The target is a PqqD family protein from unclassified Elusimicrobiota.

Target sequence: MKIKRNNKLPWRVIDDTVYIVNPASSYLYSLNPLGRRIWDLISKPVTLEFIIDKLYSEYDVDKETLKDDIEEFFRIMGTHHLIAN

Starting nanobody, numbered sequentially along the chain: QVQLVESGGGLVQAGDSLRLSCAASGRSISRYSMAWFRQAPGKEREFVAAIDPSGRSTYYADSVRGRFTISKDNAKNTVNLRMNSLKSEDTAIYYCAARFMYFEGLSDDERDYNYWGQGTQVTVSS

Backbone model:
Amino acid sequence: MKIKRNNKLPWRVIDDTVYIVNPASSYLYSLNPLGRRIWDLISKPVTLEFIIDKLYSEYDVDKETLKDDIEEFFRIMGTHHLIAN
Amino acid sequence: QVQLVESGGGLVQAGDSLRLSCAASGRSISRYSMAWFRQAPGKEREFVAAIDPSGRSTYYADSVRGRFTISKDNAKNTVNLRMNSLKSEDTAIYYCAARFMYFEGLSDDERDYNYWGQGTQVTVSS
């Protein structure tokens, strides 16, 4: 299953922070540079495995810790309807 | 998923001090900014204090600034709220909350918090 941005939401990057707006509630989501890197990777539909492997190749990080963090992030993003599948 | 359990509430006199503790399990709180909120009977839940994932930056509601101190111990996986000079207005259920580290900044908006504890009652009598 591939993950992608919810393209219905307006967003922009300011100083490495991603700001995403829910137009219905005017609520503002703010992703820091760590979250922004993942936001960049899902600009096109990609698998969870691709994201984990890509970030693992880019950072000197324990793979199980990274996998756990990425899964947590997407769980939260899904709850707020910031991603689509 | 992270589970949060508050403790340390109770009945105290105005002017007393009290320490609340929030124990986390499931994930390390080093991955989260943490906050305390409180809700008095018949009132909306309100922000008290927040602390960033590293434990170095803090933010307080005006009503508690200078009296309350938030701290976290990432090694013990706990966050604490030391409350000094307690007033009857501080009577409330106090809630611990967590916000994942990939989101920007400290927040006083309860909608930003992903996980919540069950709360612990603090009652301040005169």

All structures and binding outcomes here come from computation, and none has been measured.

## Glu104 to Ser

What happens when Glu104, in the binder's CDR3 loop, becomes Ser?

Prediction: The modelled interaction gets stronger, and this variant becomes the reference. Glu lies against target Thr17, Ser30 and Asn32. Ser touches only Ser30 but keeps the backbone hydrogen bond to it. The long, charged side chain may cost more to bury than its contacts return.

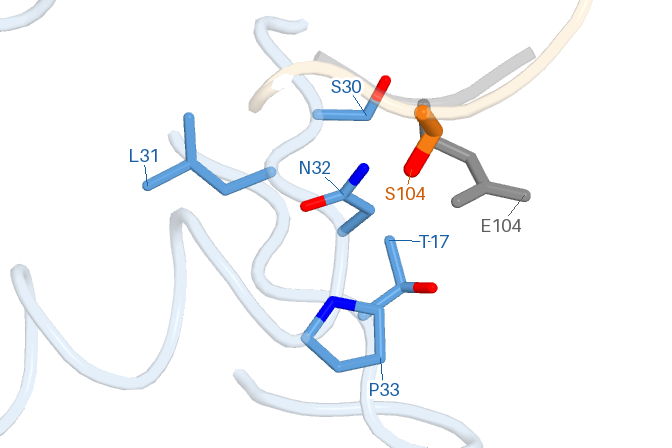
Glu104 to Ser near target Thr17, Ser30 and Asn32, with the old side chain gray, the new one orange and target residues blue. Only one of the repeated predictions is pictured each time, with dashes for its possible hydrogen bonds; the text counts only contacts that most of the models share.

## Arg111 to Glu

How does reversing a CDR3 charge, with Arg111 to Glu, affect binding?

Prediction: Predicted affinity is lower, so Arg stays. Both residues rest against target Tyr27 and hydrogen-bond to it through their backbone. The contacts leave the drop unexplained, though an aromatic ring generally favors a positive neighbor over a negative one.

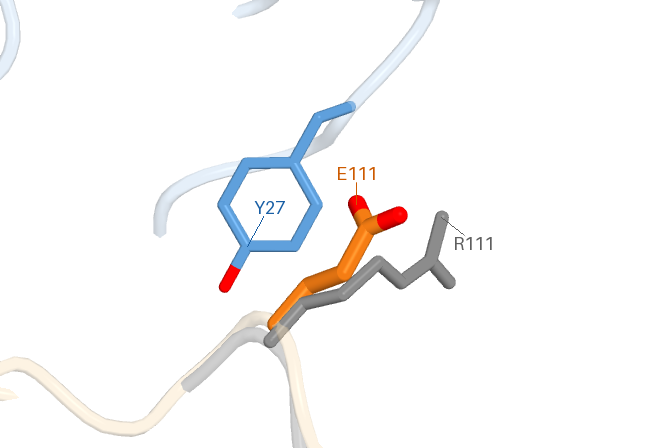
Arg111 to Glu beside target Tyr27.

## Asn114 to His

What does Asn114 to His, also in CDR3, do?

Prediction: The substitution is predicted to be helpful and joins Ser104 in the reference. Both side chains touch Ile76 on a target helix, and the flat His ring may cover this nonpolar residue better than a small amide does. The gain comes despite binder Tyr115 losing a hydrogen bond to target Arg75.

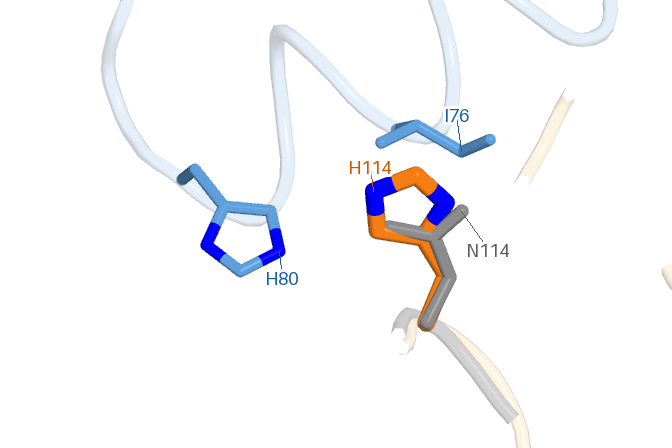
Asn114 to His near target Ile76 and His80.

## Tyr102 to Phe

What follows when Tyr102 to Phe removes a hydroxyl from CDR3?

Prediction: The modelled interaction weakens, and Tyr is kept. Either ring nestles among target Leu34, Gly35, Ile38, Asp69 and Phe73, with a backbone bond to Asn32. Elsewhere, contacts rearrange, and binder Arg31 loses its salt bridge to target Asp69. The hydroxyl may suit the acidic edge of this largely nonpolar site.

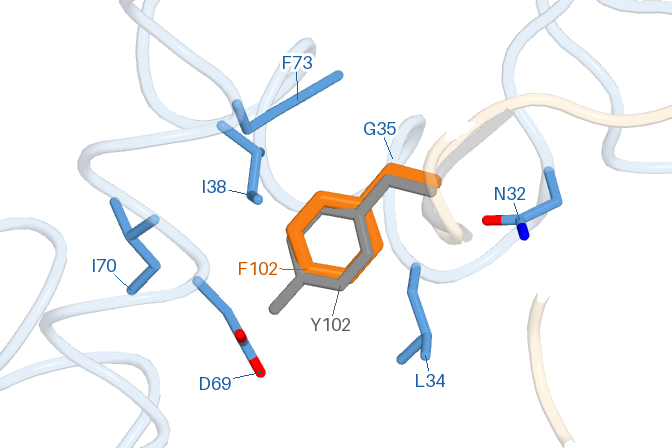
Tyr102 to Phe among target Leu34, Gly35, Ile38, Asp69 and Phe73.

## Arg111 to Pro

How does the binder respond to Arg111 to Pro?

Prediction: This variant is inferior by the computed score and is set aside. Pro keeps both the packing and the backbone bond with target Tyr27, while binder Ser104 loses side-chain contact with target Ser30. Since Glu also falls short, Arg's long, positive side chain may matter, although the contacts do not establish this.

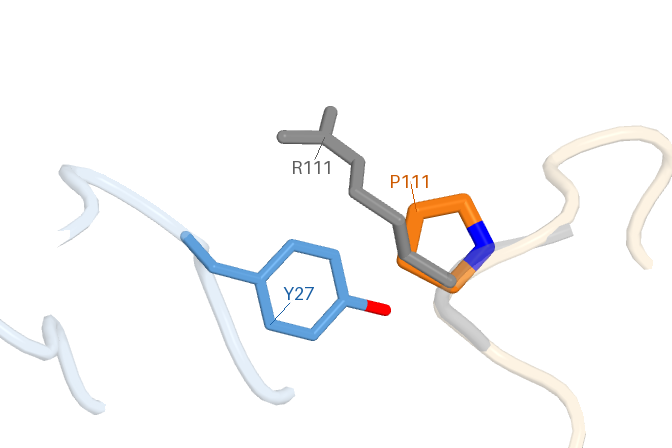
Arg111 to Pro beside target Tyr27.

## Tyr102 to Phe with Ser104 to Glu

What if Tyr102 to Phe is paired with Ser104 to Glu, the starting residue?

Prediction: The pair lowers predicted affinity, and neither is adopted. Phe keeps the ring's contacts, but the salt bridge from binder Arg31 to target Asp69 disappears again. Glu touches target Thr17 and Asn32 once more, giving up Ser's hydrogen bond to the Asn32 backbone. The result fits the earlier preferences for Tyr and Ser.

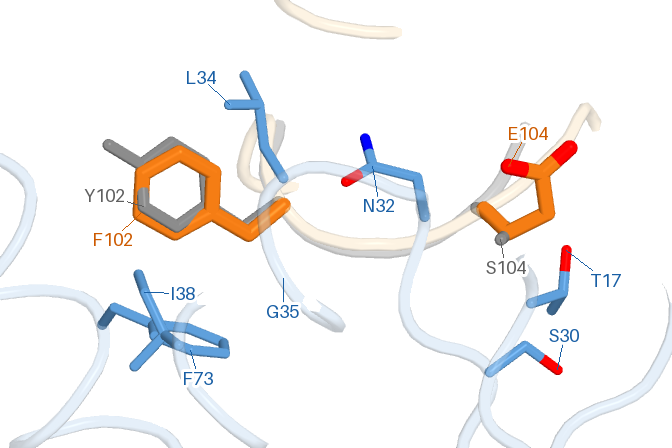
Tyr102 to Phe and Ser104 to Glu, with target Thr17, Ser30, Asn32, Leu34 and Phe73.

## Tyr115 to Leu

What is the effect of Tyr115 to Leu, at the end of CDR3?

Prediction: The modelled interaction gets much weaker, so Tyr remains. Tyr lies against target Glu72 and hydrogen-bonds to it, whereas Leu only grazes it and has no polar group to offer. Binder Arg27 and Tyr32 also lose packing against Glu72, suggesting that Tyr115 supports a whole cluster of contacts.

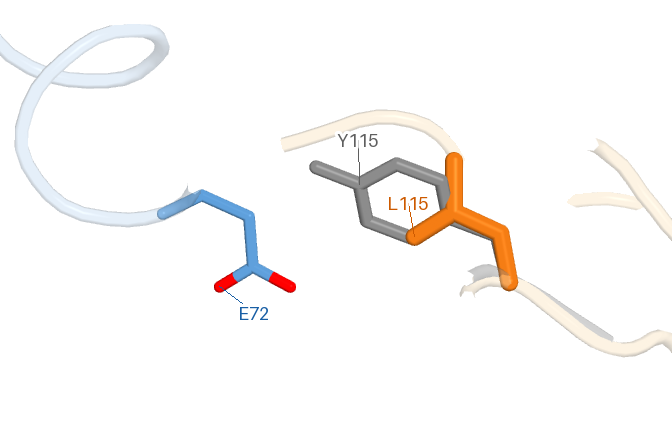
Tyr115 to Leu near target Glu72, with the old binder laid onto the new pose.

## Phe103 to Tyr

What comes of adding a hydroxyl to CDR3 through Phe103 to Tyr?

Prediction: The substitution is predicted to be harmful and is dropped. Both rings contact target Leu31, Phe73 and Ile76. These neighbors are all hydrophobic, so the hydroxyl probably ends up buried without a partner.

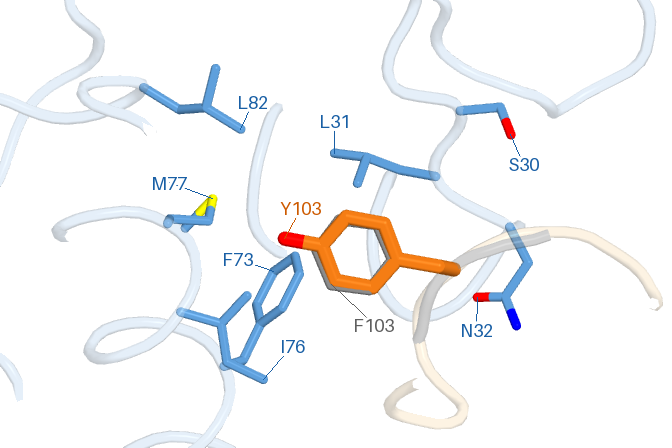
Phe103 to Tyr among target Leu31, Phe73 and Ile76.

## Met101 to Arg

How does a positive charge in CDR3, from Met101 to Arg, fare?

Prediction: Predicted affinity falls, and Met stays. Arg preserves the backbone bond to target Asn32 and adds a salt bridge to Asp69. However, binder Tyr102 loses packing against that aspartate, as does binder Tyr32 against target Glu72. The new charge pair may disturb more than it contributes.

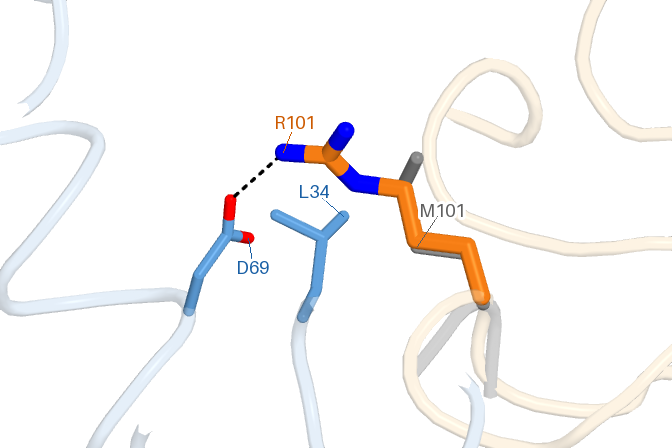
Met101 to Arg near target Leu34 and Asp69.

## Arg27 to His

In CDR1, what does Arg27 to His change?

Prediction: The modelled interaction is about as strong as before, and the reference keeps Arg. His still touches target Glu72 but lacks Arg's salt bridge to Asp69 and hydrogen bond to the Asp68 backbone. Binder Tyr102 gains a hydrogen bond to target Asp69, which may compensate.

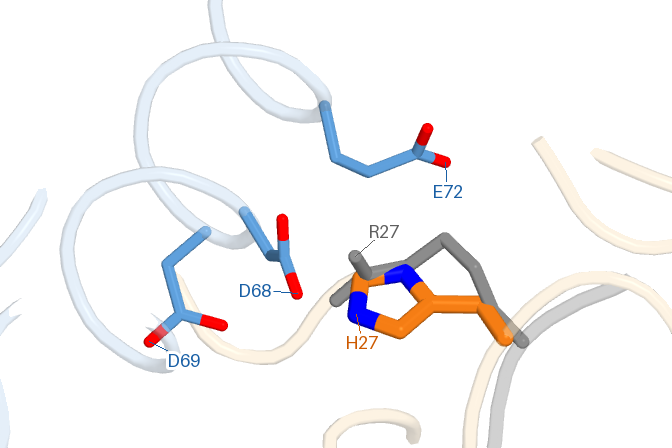
Arg27 to His near target Asp68, Asp69 and Glu72.

## Ser33 to Asn with Arg99 to Leu

What do Ser33 to Asn in CDR1 and Arg99 to Leu in CDR3 do together?

Prediction: The variant is superior by the computed score, and both substitutions enter the reference. Neither new residue steadily touches the target, and Arg99's hydrogen bond to target Ser30 is lost. Binder Tyr102 gains a hydrogen bond to target Asp69, and Phe103 bonds through its backbone to target Asn32, a residue Ser104 releases. The benefit may come from how CDR3 settles, and neither substitution can be credited alone.

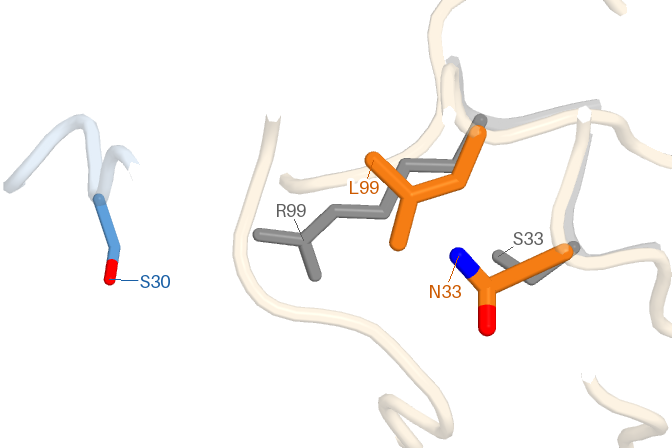
Arg99 to Leu and Ser33 to Asn, with target Ser30.

## Asp112 to Ser

What happens when Asp112 to Ser removes a CDR3 charge?

Prediction: The change is predicted to be harmless but offers no clear gain, so Asp is retained. Both residues hydrogen-bond to target Tyr27 through backbone and side chain. A small polar group seems sufficient, charged or not.

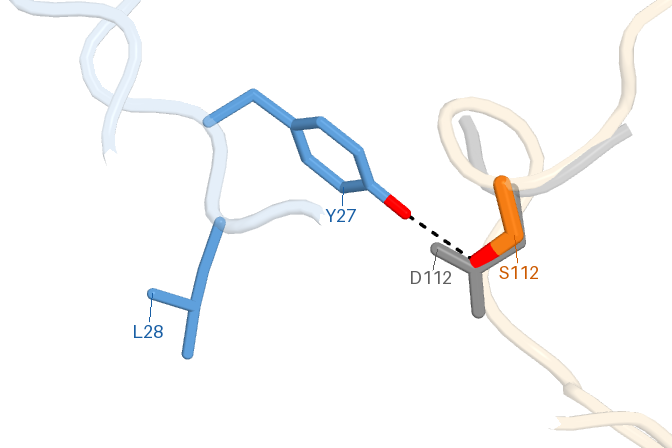
Asp112 to Ser near target Tyr27 and Leu28.

## Asp112 to Ser with Tyr115 to Met

And if Asp112 to Ser is combined with Tyr115 to Met?

Prediction: The modelled interaction is weaker, leaving the reference unchanged. Met only brushes target Glu72 and Arg75, and Tyr's hydrogen bond to Glu72 is gone. Binder residues 111 and 112 also lose their hydrogen bonds to target Tyr27. Because Ser112 alone makes little difference, removing Tyr115 is the likelier cause.

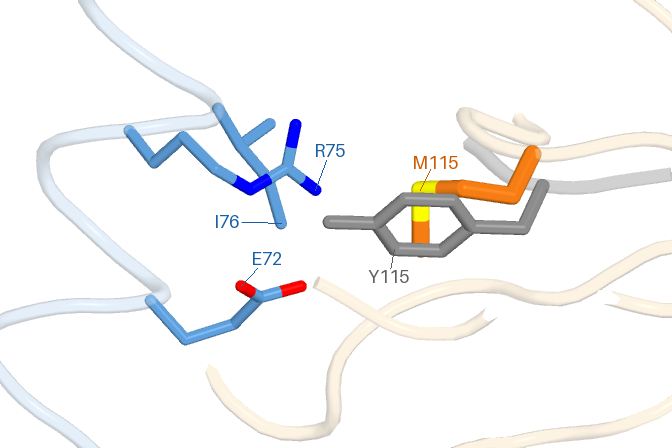
Tyr115 to Met near target Glu72, Arg75 and Ile76.

## Tyr102 to Glu

How does the interface respond to Tyr102 to Glu?

Prediction: Predicted affinity is far lower, and the variant is discarded. Glu keeps contact with target Asn32 and Leu34 but abandons Gly35, Ile38 and Phe73. Where Tyr donates a hydrogen bond to target Asp69, Glu brings a like charge close. Lost packing and repulsion probably both contribute.

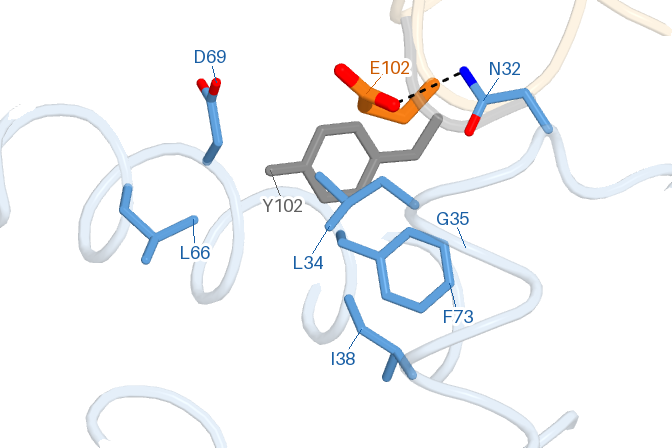
Tyr102 to Glu among target Asn32, Leu34, Ile38, Asp69 and Phe73.

## Phe103 to Leu

What does an aliphatic side chain do in Phe103 to Leu?

Prediction: This substitution is predicted to be very harmful, so Phe stays. Leu touches target Leu31 and Ile76 but not Phe73 or Met77, both of which Phe reaches in the reference. Neighboring binder Ser104 also loses its hydrogen bonds to target Ser30. Leu is probably too small to fill the site and hold the loop in place.

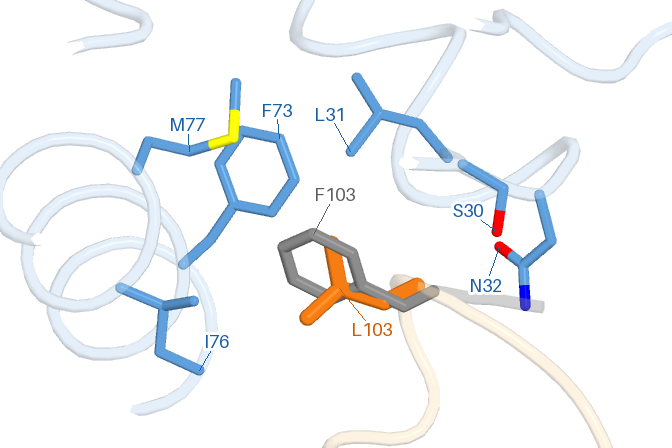
Phe103 to Leu among target Leu31, Phe73, Ile76 and Met77.

## Arg31 to Ser with Asp109 to Asn

What results from Arg31 to Ser in CDR1 plus Asp109 to Asn in CDR3?

Prediction: Predicted affinity hardly moves, and the pair is not carried forward. Ser replaces Arg's salt bridge to target Asp69 with a hydrogen bond, while binder Tyr102 loses its own bond to that residue. Position 109 has no steady target contact in either form. The salt bridge appears replaceable, at least in this combination.

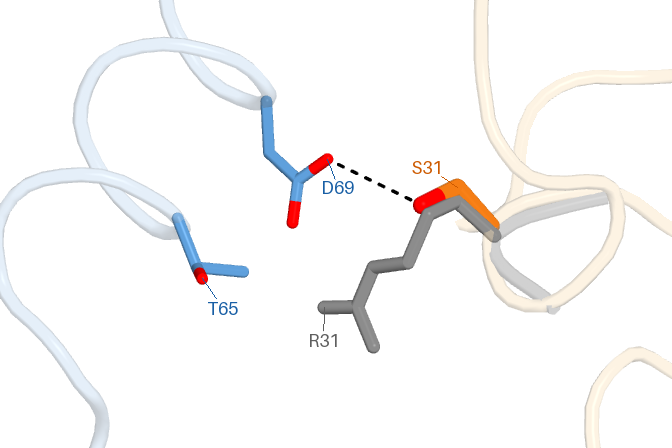
Arg31 to Ser near target Thr65 and Asp69.

## What the predictions favor

The best design carries Ser33 to Asn, Arg99 to Leu, Glu104 to Ser and Asn114 to His. Its predicted binding is much stronger than the starting nanobody's, and its interface is modelled with confidence.

Final sequence: QVQLVESGGGLVQAGDSLRLSCAASGRSISRYNMAWFRQAPGKEREFVAAIDPSGRSTYYADSVRGRFTISKDNAKNTVNLRMNSLKSEDTAIYYCAALFMYFSGLSDDERDYHYWGQGTQVTVSS

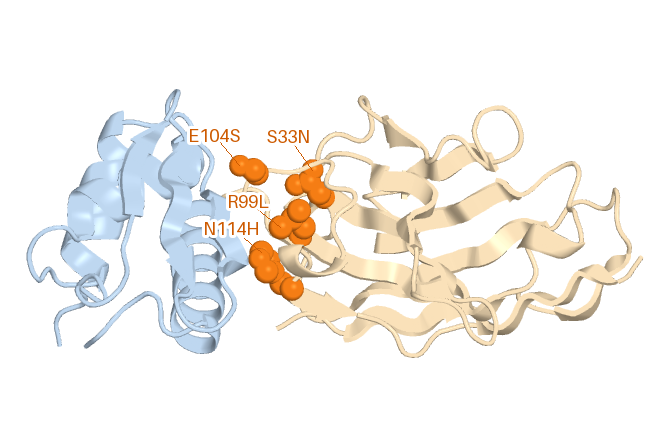
The final complex, with the target pale blue, the binder pale orange and side chains that differ from the start as orange spheres.

The predictions favor an interface built on CDR3 aromatics. Binder position 102 prefers Tyr, whose ring meets target Leu34, Ile38 and Phe73 while its hydroxyl can reach Asp69. Position 103 prefers Phe against target Leu31, Phe73, Ile76 and Met77, and position 115 prefers Tyr bonded to target Glu72. Binder Phe100, never varied, also covers target Phe73 and Ile76.

Around this core, the models favor Met101, a small Ser104 bonded to target Ser30, Arg111 against target Tyr27, His114 against target Ile76, and Asn33 paired with Leu99. Position 112 accepts Asp or Ser, and the CDR1 salt bridges appear individually replaceable.

The changes to avoid, by these predictions, are aliphatic replacements at 103 or 115, an acid at 102, 104 or 111, Pro at 111 and Arg at 101. Even one hydroxyl matters: it is favored at 102, beside an acidic target residue, and disfavored at 103, among hydrophobic ones.